# Designing a minibinder against LolA

The target is the outer membrane lipoprotein carrier protein LolA from Sphaerotilaceae, possibly a single domain of it.

Target sequence: MRAQTFDLATLMQRMAQRKSGQARFTEERIVSGIDSPLTASGVLSYAAPDRFTRQTLQPTQETMAVQGRTLLLKRSGRTRQMDMDTVPELAALLDALRATLTGDSALLHRHFTVSLSGNDAQWTLRLLPADERLARQVQQIELVGQGADLRSIELRLTGGDRSLMLIEPLSPLAPAPR

Starting minibinder: DEDRRLRSLLLGEVLAAWILAGYSDSLDPEIAVRIVRSAFRNAGVDGDAAAREFLEDMYPDVVERLRRKRRRR

The predicted pose of the binder on its target:
Amino acid sequence: MRAQTFDLATLMQRMAQRKSGQARFTEERIVSGIDSPLTASGVLSYAAPDRFTRQTLQPTQETMAVQGRTLLLKRSGRTRQMDMDTVPELAALLDALRATLTGDSALLHRHFTVSLSGNDAQWTLRLLPADERLARQVQQIELVGQGADLRSIELRLTGGDRSLMLIEPLSPLAPAPR
Amino acid sequence: DEDRRLRSLLLGEVLAAWILAGYSDSLDPEIAVRIVRSAFRNAGVDGDAAAREFLEDMYPDVVERLRRKRRRR
């Protein structure tokens, strides 16, 4: 019997097997000019290949969604639509999330230098900007997971702003004999 | 050059939306406005007109709270 090496290709294959999902999140942000961390909670939704939604429920209801190459911000009956391709930095950030969730290594490497550490029980994927334009806004993205479950996302922007999102999959129906 | 200006405006909007992402009602309105202005400035947008327009369009409740707060001064 041979031990399988845990590597990026193996992780990407595992992530690619999941085609949709929902999770609860909690998030803490450090923002320049605010003395204490901001906290929020809500629901994340994902449907391969190109839909994901962050629905903030606390402290204020707001939805940020990706559909194809369009980012939508919805709040209080108002909608703002933005084309990802007009803003390369936005496209890179959203492609980082999409590439990880769909298991698309080529897309991930388009924008980032990628390093993987850990093992299947707990892995860390660190993304560093691959070009200077992206590096002017983003210092680092760090994703942590267990098996195929994404458990946290940390975003560090230049200038000191950062966020840490903790992710808990919504409970699936358990087949219980009772 | 026009493409650069449009990109800077949209980047400013994305940064502002990310920072405010459900937090806007819990922030002091002066602080919320200052943060949005800073996001646009960090994106390379000169002046505050774009930040004001974004706030009025997507966060008019923040703008109204600021107006109410300033009437008490």
């Amino acid at each position: 019997m041979r031990a399988q090496t845990f590597d990026l290709a193996t992780l990407m294959q595992r992530m690619a097997q999941r085609k949709s999902g929902q999770a609860r999140f909690t998030e803490e942000r450090i923002v320049s000019g605010i003395d204490s961390p901001l906290t929020a909670s809500g629901v994340l939704s994902y449907a391969a290949p190109d839909r994901f939604t962050r629905q903030t429920l606390q402290p204020t209801q707001e939805t940020m969604a990706v559909q194809g190459r369009t980012l939508l911000l919805k709040r209080s009956g108002r909608t703002r639509q933005m084309d990802m391709d007009t803003v390369p930095e936005l496209a890179a950030l959203l492609d980082a999330l999409r590439a990880t969730l769909t298991g698309d290594s080529a897309l991930l490497h388009r924008h980032f230098t990628v390093s993987l550490s850990g093992n299947d029980a707990q892995w860390t994927l660190r993304l560093l900007p691959a070009d200077e334009r992206l590096a002017r806004q983003v210092q680092q993205i760090e994703l942590v997971g267990q098996g195929a479950d994404l458990r946290s996302i940390e975003l560090r922007l230049t200038g000191g702003d950062r966020s840490l999102m903790l992710i808990e999959p919504l409970s699936p129906l358990a087949p219980a004999p009772r | 050059d026009e493409d650069r200006r449009l990109r800077s405006l949209l980047l400013g909007e994305v940064l502002a939306a990310w920072i405010l992402a459900g937090y806007s009602d819990s922030l002091d309105p002066e602080i919320a406005v200052r943060i949005v202005r800073s996001a646009f400035r960090n994106a390379g947008v000169d002046g505050d007109a774009a930040a004001r327009e974004f706030l009025e369009d997507m966060y008019p409740d923040v703008v109204e709270r600021l107006r109410r707060k300033r009437r008490r001064r």

Nothing here is measured: every structure and every effect on binding is a model's prediction.

## Step 1: L27I

Let's talk about L27I. It makes essentially no difference to predicted binding, so the starting design remains the incumbent, the best design so far.

The binder's Leu27 sits in a loop and only grazes target Ile34 and Leu38. Isoleucine, equally large and hydrophobic but branched nearer the backbone, rests more fully against both. That closer contact brings no evident gain.

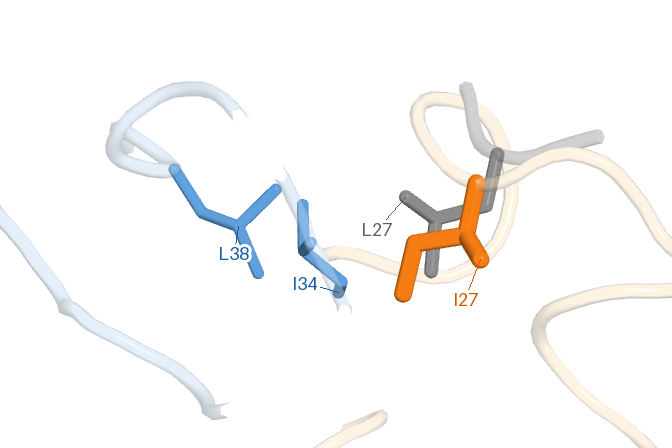
L27I beside target Ile34 and Leu38, with the old side chain gray, the new one orange and the target's residues blue. Throughout, dashed lines are the polar contacts of just the one model drawn; the description keeps to bonds found in a majority of the models.

## Step 2: L11F + S26Y + D61A

Under L11F + S26Y + D61A, predicted binding is worse, and the changes are dropped.

In the incumbent, Leu11 of the first helix lies against target Val87, Glu89 and Gln137, loop residue Ser26 brushes target Pro59, and Asp61 of the fourth helix forms a salt bridge with target Arg75. The variant cannot be placed confidently on the target. Added aromatic bulk or the lost charge pair could each be responsible.

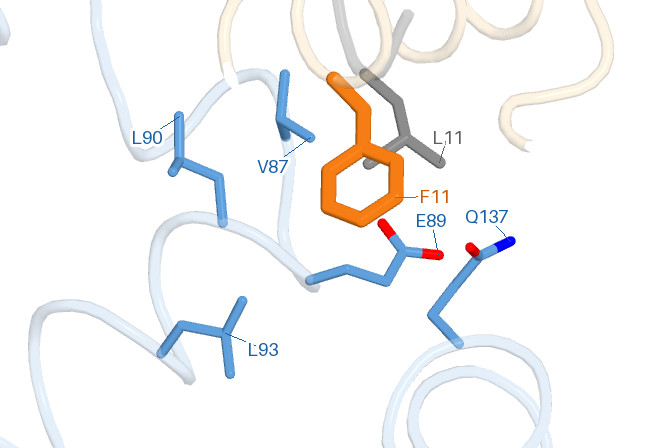
L11F with target Val87, Glu89, Leu90, Leu93 and Gln137.

## Step 3: L10T

Set against the incumbent, L10T is predicted to outperform it by a wide margin, and it becomes the new incumbent.

Leu10, just before the binder's first helix, packs against target Thr86 and Val87. The smaller, more polar threonine only skims Val87, and the pose shifts. Binder Asp1 and Asp3 now make backbone-to-backbone hydrogen bonds with target Thr79, while binder Leu6 moves from target Thr86 to Gln81. Binder Arg7 leaves target Pro88, and binder Glu13 loses its salt bridge with target Arg80.

A plausible inference is that giving up the leucine frees the N-terminal segment to lie along a target strand. Less contact at one position can allow a better arrangement overall.

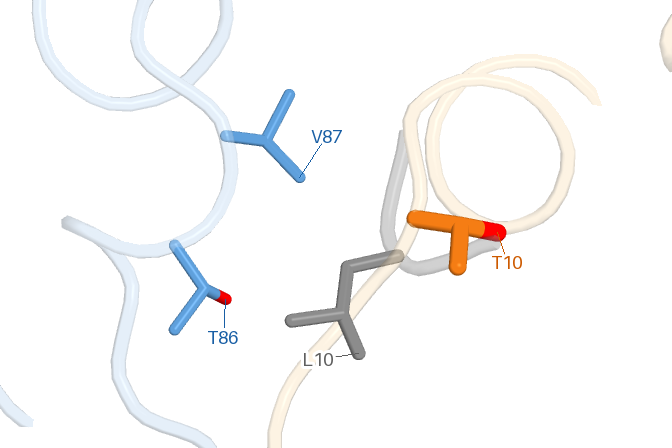
L10T with target Thr86 and Val87.

## Step 4: L11F + Y59F + D61E

With L11F + Y59F + D61E, the binder is predicted to grip the target less well. The incumbent stays.

Binder Phe11 keeps the leucine's partners and also reaches target Leu90 and Leu93, while Glu61 preserves the salt bridge with target Arg75. In the loop before the fourth helix, however, Phe59 lacks the hydroxyl with which Tyr59 bonds to target Glu62, and it mostly withdraws from Arg75. The N-terminal pairing with target Thr79 also slips to binder Glu2 and Arg4. These disruptions may outweigh the extra hydrophobic contact, though no single change can be blamed.

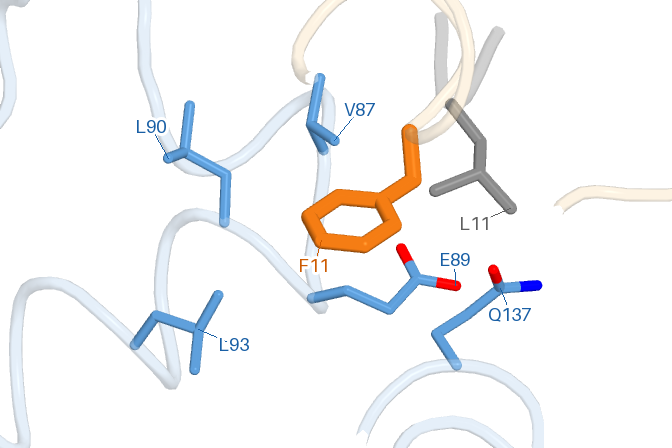
L11F with target Val87, Glu89, Leu90, Leu93 and Gln137.

## Step 5: D3Y

Grafting D3Y onto the incumbent greatly loosens its predicted grip, so it is discarded.

Binder Asp3 pairs with target Thr79 through the backbone, whereas tyrosine packs against that residue. Binder Glu2 takes over the pairing, Asp1 moves to target Gly77, and Leu6 loses target Gln81 and Asp83. The large ring seems to pull the segment out of register, with consequences several residues away.

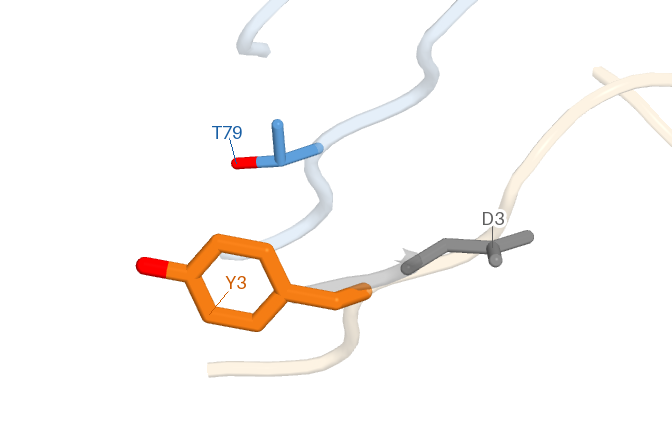
D3Y with target Thr79.

## Step 6: R34V

Applied to the incumbent, R34V strongly disfavors predicted binding and is not kept.

Arg34, in the binder's second helix, has only a glancing contact with target Gly33, and valine has no lasting contact at all. The distant N-terminal bonds to target Thr79 also disappear. The local contacts do not explain so large a loss. Valine is less suited to helices than arginine, so the binder's own fold may suffer.

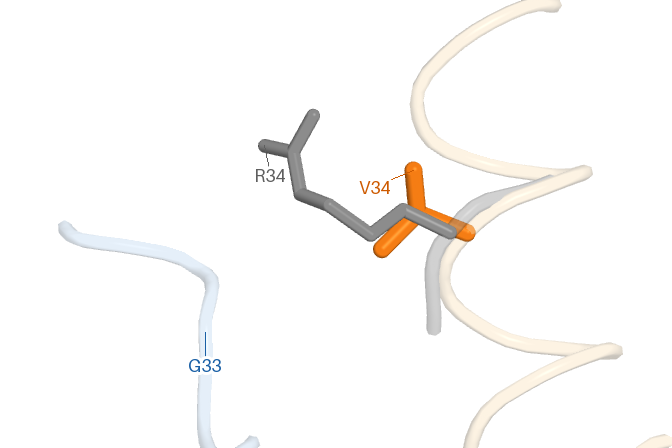
R34V with target Gly33.

## Step 7: D57N

Let's talk about D57N. It hurts predicted binding severely, and the incumbent stands.

Asp57, in the binder's third helix, makes backbone hydrogen bonds with target Arg78 and Arg80. Asparagine keeps nearly the same shape but removes the negative charge, and no reliable pose emerges. The likely lesson is that this arginine-rich strand needs an acidic partner.

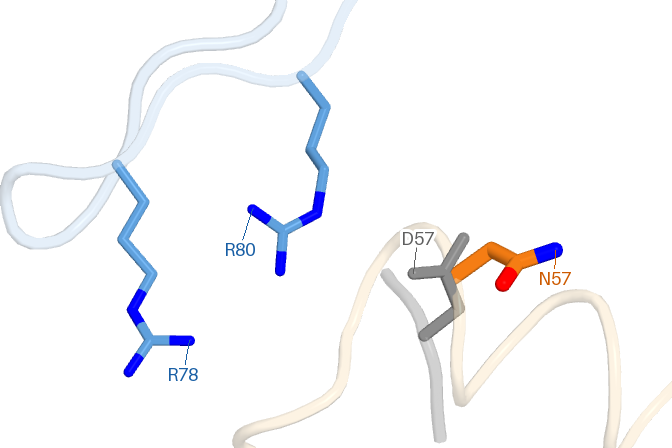
D57N with target Arg78 and Arg80.

## Step 8: W18H + I19W + I35L

Under W18H + I19W + I35L, predicted binding is far worse, and none of the changes carries forward.

Trp18, in the binder's first helix, makes a backbone hydrogen bond with target Arg29 and packs against Arg29, Leu155, Leu157, Asp161 and Arg162. Binder Ile19 touches target Val31, and Ile35 of the second helix covers target Val31 and Ile34. The variant's placement is uncertain. Histidine may be too polar for the leucine patch, or the new tryptophan too bulky, but this step cannot separate the causes.

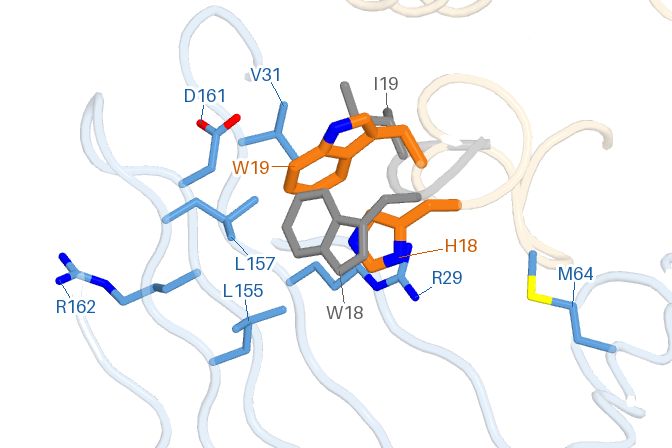
W18H + I19W with target Arg29, Val31, Met64, Leu155, Leu157, Asp161 and Arg162.

## Step 9: V14A

Compared with the incumbent, V14A is predicted to underperform, so valine stays.

From the binder's first helix, Val14 reaches target Val87 and Leu90. Alanine reaches only Val87. New backbone hydrogen bonds join binder Ala21 to target Arg54 and binder Gly22 to target Thr60, but the N-terminal bonds to target Thr79 are lost. A methyl group appears too small to fill this hydrophobic site.

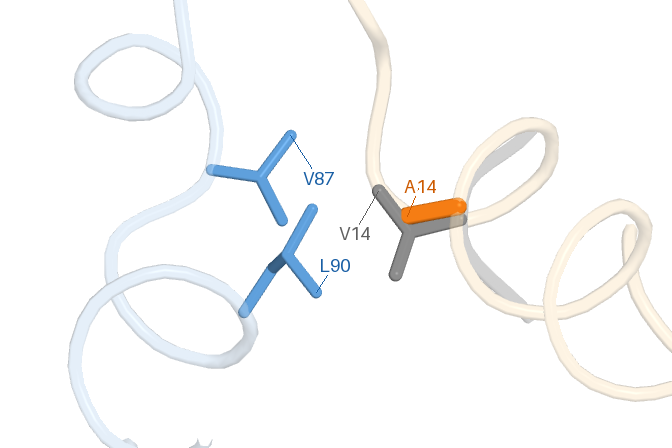
V14A with target Val87 and Leu90.

## Step 10: R5E + A21V + Y59F

With R5E + A21V + Y59F, the modelled grip is much weaker, and the set is dropped.

Binder Glu5 settles against target Gln81, which Arg5 only brushes. Val21, in the loop after the first helix, adds target Arg29 and Leu73 to the alanine's faint contacts with Arg54 and Glu62, without packing firmly anywhere. Binder Phe59 stays on target Arg75 but again forfeits the hydrogen bond to Glu62. The N-terminal pairing with target Thr79 goes too. The missing hydroxyl is a recurring suspect, although it is never tested alone.

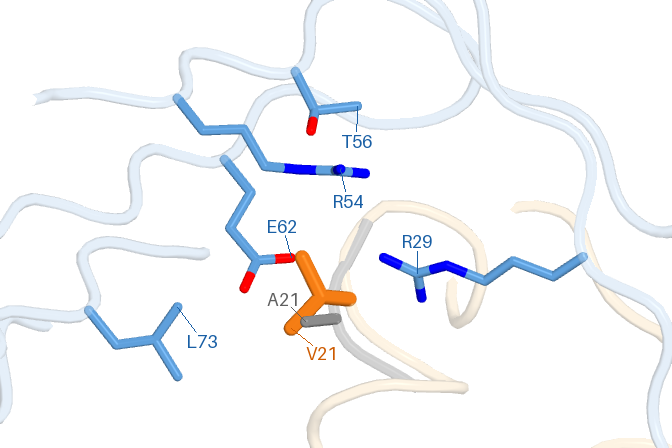
A21V with target Arg29, Arg54, Thr56, Glu62 and Leu73.

## Step 11: E2N + D3Q + D25T

Grafting E2N + D3Q + D25T onto the incumbent sharply loosens its predicted grip. The incumbent is unchanged.

Binder Glu2 grazes target Thr79 and Asp3 bonds to its backbone, but neither neutral replacement holds a steady contact. Binder Leu6 also loses target Asp83. Loop residue Thr25, like the aspartate before it, packs and hydrogen-bonds at target Thr60. Each change removes a negative charge, which may weaken attraction to the target's arginines.

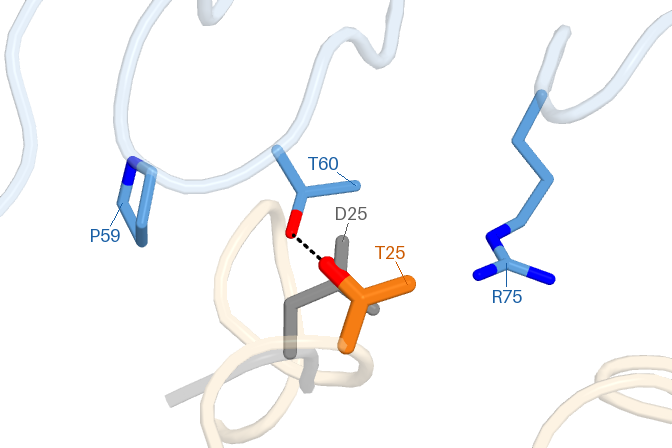
D25T with target Pro59, Thr60 and Arg75.

## Step 12: S24L

Applied to the incumbent, S24L is predicted to disfavor binding heavily, and serine is retained.

The binder's loop residue Ser24 makes a backbone hydrogen bond with target Thr60 and a hydrogen bond with target Arg75. With leucine, the model finds no convincing arrangement. A bulky side chain without a hydroxyl is probably a poor fit for this polar spot.

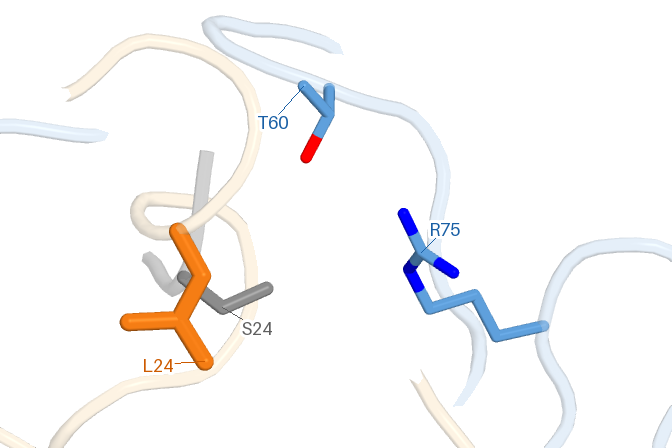
S24L with target Thr60 and Arg75.

## Step 13: L6N + R34S + D57A

Let's talk about L6N + R34S + D57A. The set badly hurts predicted binding and is discarded.

Binder Leu6 normally lies across target Gln81, Met82 and Asp83, and asparagine offers much less hydrophobic surface. The other changes remove binder Arg34 near target Gly33 and the charge of binder Asp57 beside target Arg78 and Arg80. No trustworthy pose results. Both of those positions have already proved sensitive alone, so we learn little about Leu6 itself.

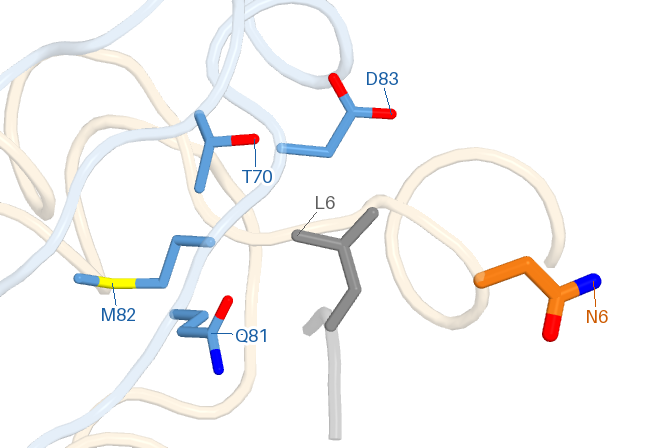
L6N, with the variant laid onto the earlier design's pose, beside target Thr70, Gln81, Met82 and Asp83.

## Step 14: L15A + A21L + S24T

Under L15A + A21L + S24T, computed binding is much worse, so the incumbent stays.

Binder Leu15, in the first helix, only skims target Gln137, and Ala21 sits lightly by target Arg54 and Glu62. Thr24 keeps a hydroxyl where Ser24 bonds to target Arg75, but adds a methyl branch. The complex is too uncertain to read new contacts from. Crowding in the loop would fit the earlier results at positions 21 and 24, though losing Leu15 could also destabilize the binder.

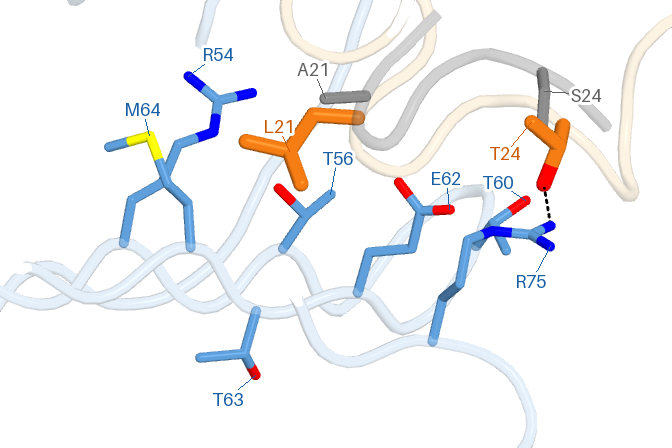
A21L + S24T with target Arg54, Thr56, Thr60, Glu62, Thr63, Met64 and Arg75.

## Step 15: L27I

Measured against the present incumbent only by computation, L27I underperforms it by a wide margin and is not kept.

Binder Leu27 now packs against target Leu38, and with isoleucine the binder has no dependable placement. The same change is neutral in step 1, and the only sequence difference is L10T. The contacts do not explain the contrast, but it warns us that a conservative change can depend on its background.

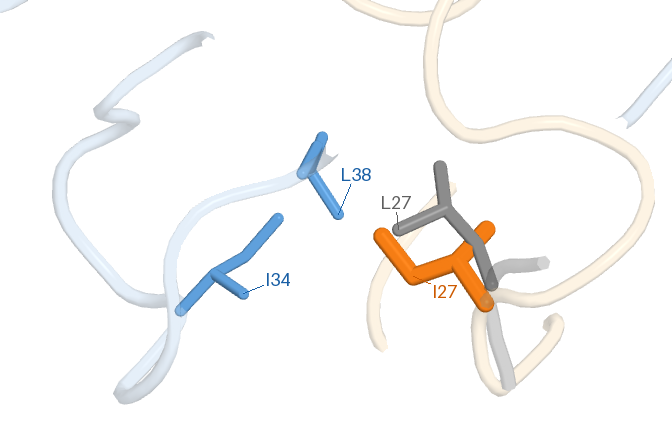
L27I, with the variant laid onto the earlier design's pose, beside target Ile34 and Leu38.

## Step 16: W18L + N42D + Y59F

With W18L + N42D + Y59F, the binder is expected to grip far less well, and the changes are dropped.

Leucine removes the binder's aromatic ring from the patch around target Arg29, Leu155 and Leu157. Asp42 introduces a charge where binder Asn42, in the second helix, brushes target Gln137. Phe59 again lacks the hydroxyl for target Glu62. The pose is unresolved, and any of these changes could contribute.

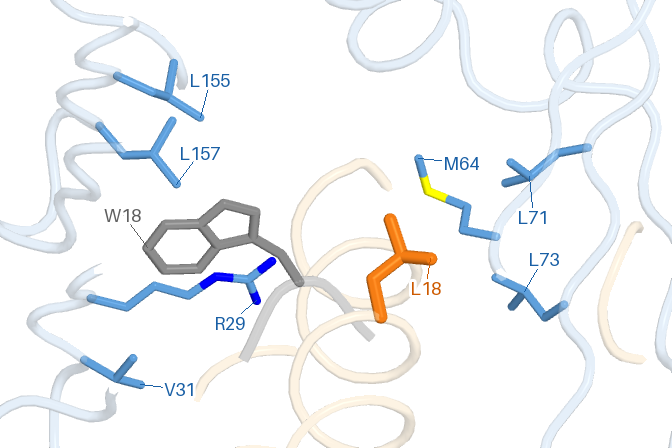
W18L with target Arg29, Val31, Met64, Leu71, Leu73, Leu155 and Leu157.

## Step 17: D3E + W18F + I19R

Grafting D3E + W18F + I19R onto the incumbent improves its predicted grip, and all three changes carry forward.

Binder Phe18 keeps the backbone hydrogen bond with target Arg29 and the packing against Arg29, Leu155, Leu157 and Asp161, giving up Arg162. Binder Arg19 still touches target Val31 and adds a salt bridge with Asp161. Arginine suits such a site because its hydrocarbon stem can pack while its tip pairs with an acid.

Binder Glu3 stays acidic but only grazes target Thr79, and Asp1 loses its bond there, so that pairing is evidently dispensable. Binder Leu11 also leaves target Glu89. The new salt bridge is an attractive explanation for the gain, but no variant isolates it.

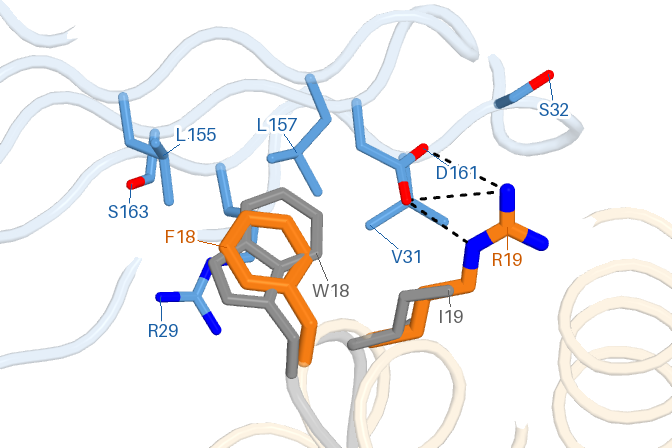
W18F + I19R with target Arg29, Val31, Ser32, Leu155, Leu157, Asp161 and Ser163.

## The resulting design

The best design overall carries D3E + L10T + W18F + I19R. It is predicted to bind far better than the starting design, with a confidently modelled interface.

Final sequence: DEERRLRSLTLGEVLAAFRLAGYSDSLDPEIAVRIVRSAFRNAGVDGDAAAREFLEDMYPDVVERLRRKRRRR

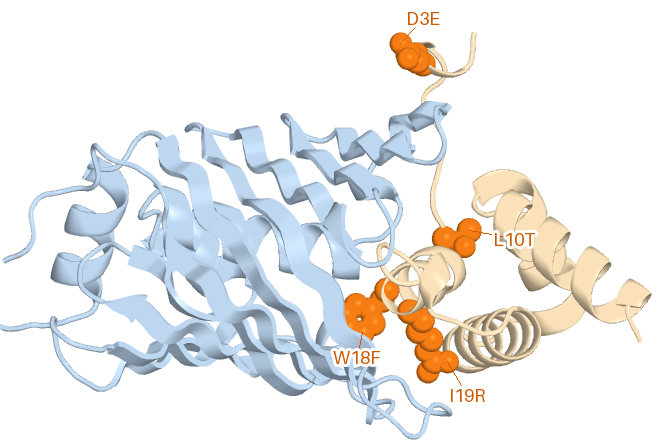
The whole final complex, with the target pale blue, the binder pale orange and the side chains that differ from the start as orange spheres.

## What this target wants from a binder

The predictions favor an N-terminal segment that follows the target's strand at Gln81 to Asp83, with binder Leu6 packing there and Arg7 pairing through its backbone. Threonine serves better than leucine at binder position 10, and both tyrosine at position 3 and a set of changes that neutralizes the nearby acids fare poorly.

In the first helix, they favor hydrophobic Leu11 and Val14 against target Val87, with position 14 large enough to reach Leu90. Position 18 appears to suit phenylalanine or tryptophan against target Arg29, Leu155 and Leu157, and Arg19 complements target Asp161. These last preferences rest on combined changes.

In the following loop, binder Gly22, Ser24 and Asp25 bond to target Thr60, while Tyr23 bonds to target Glu27 and packs over Arg29 and Leu38 to Ala40. The predictions favor keeping positions 21 and 24 small and retaining Leu27. In the second helix, Ile35 covers target Val31 and Ile34, and Arg34 is best kept despite its minimal contact.

Finally, the modelled interface pairs binder Asp57 with target Arg80 and binder Asp61 with target Arg75, with Met58 and Tyr59 packing alongside. The predictions argue clearly against neutralizing Asp57 and, more tentatively, against removing the hydroxyl of Tyr59.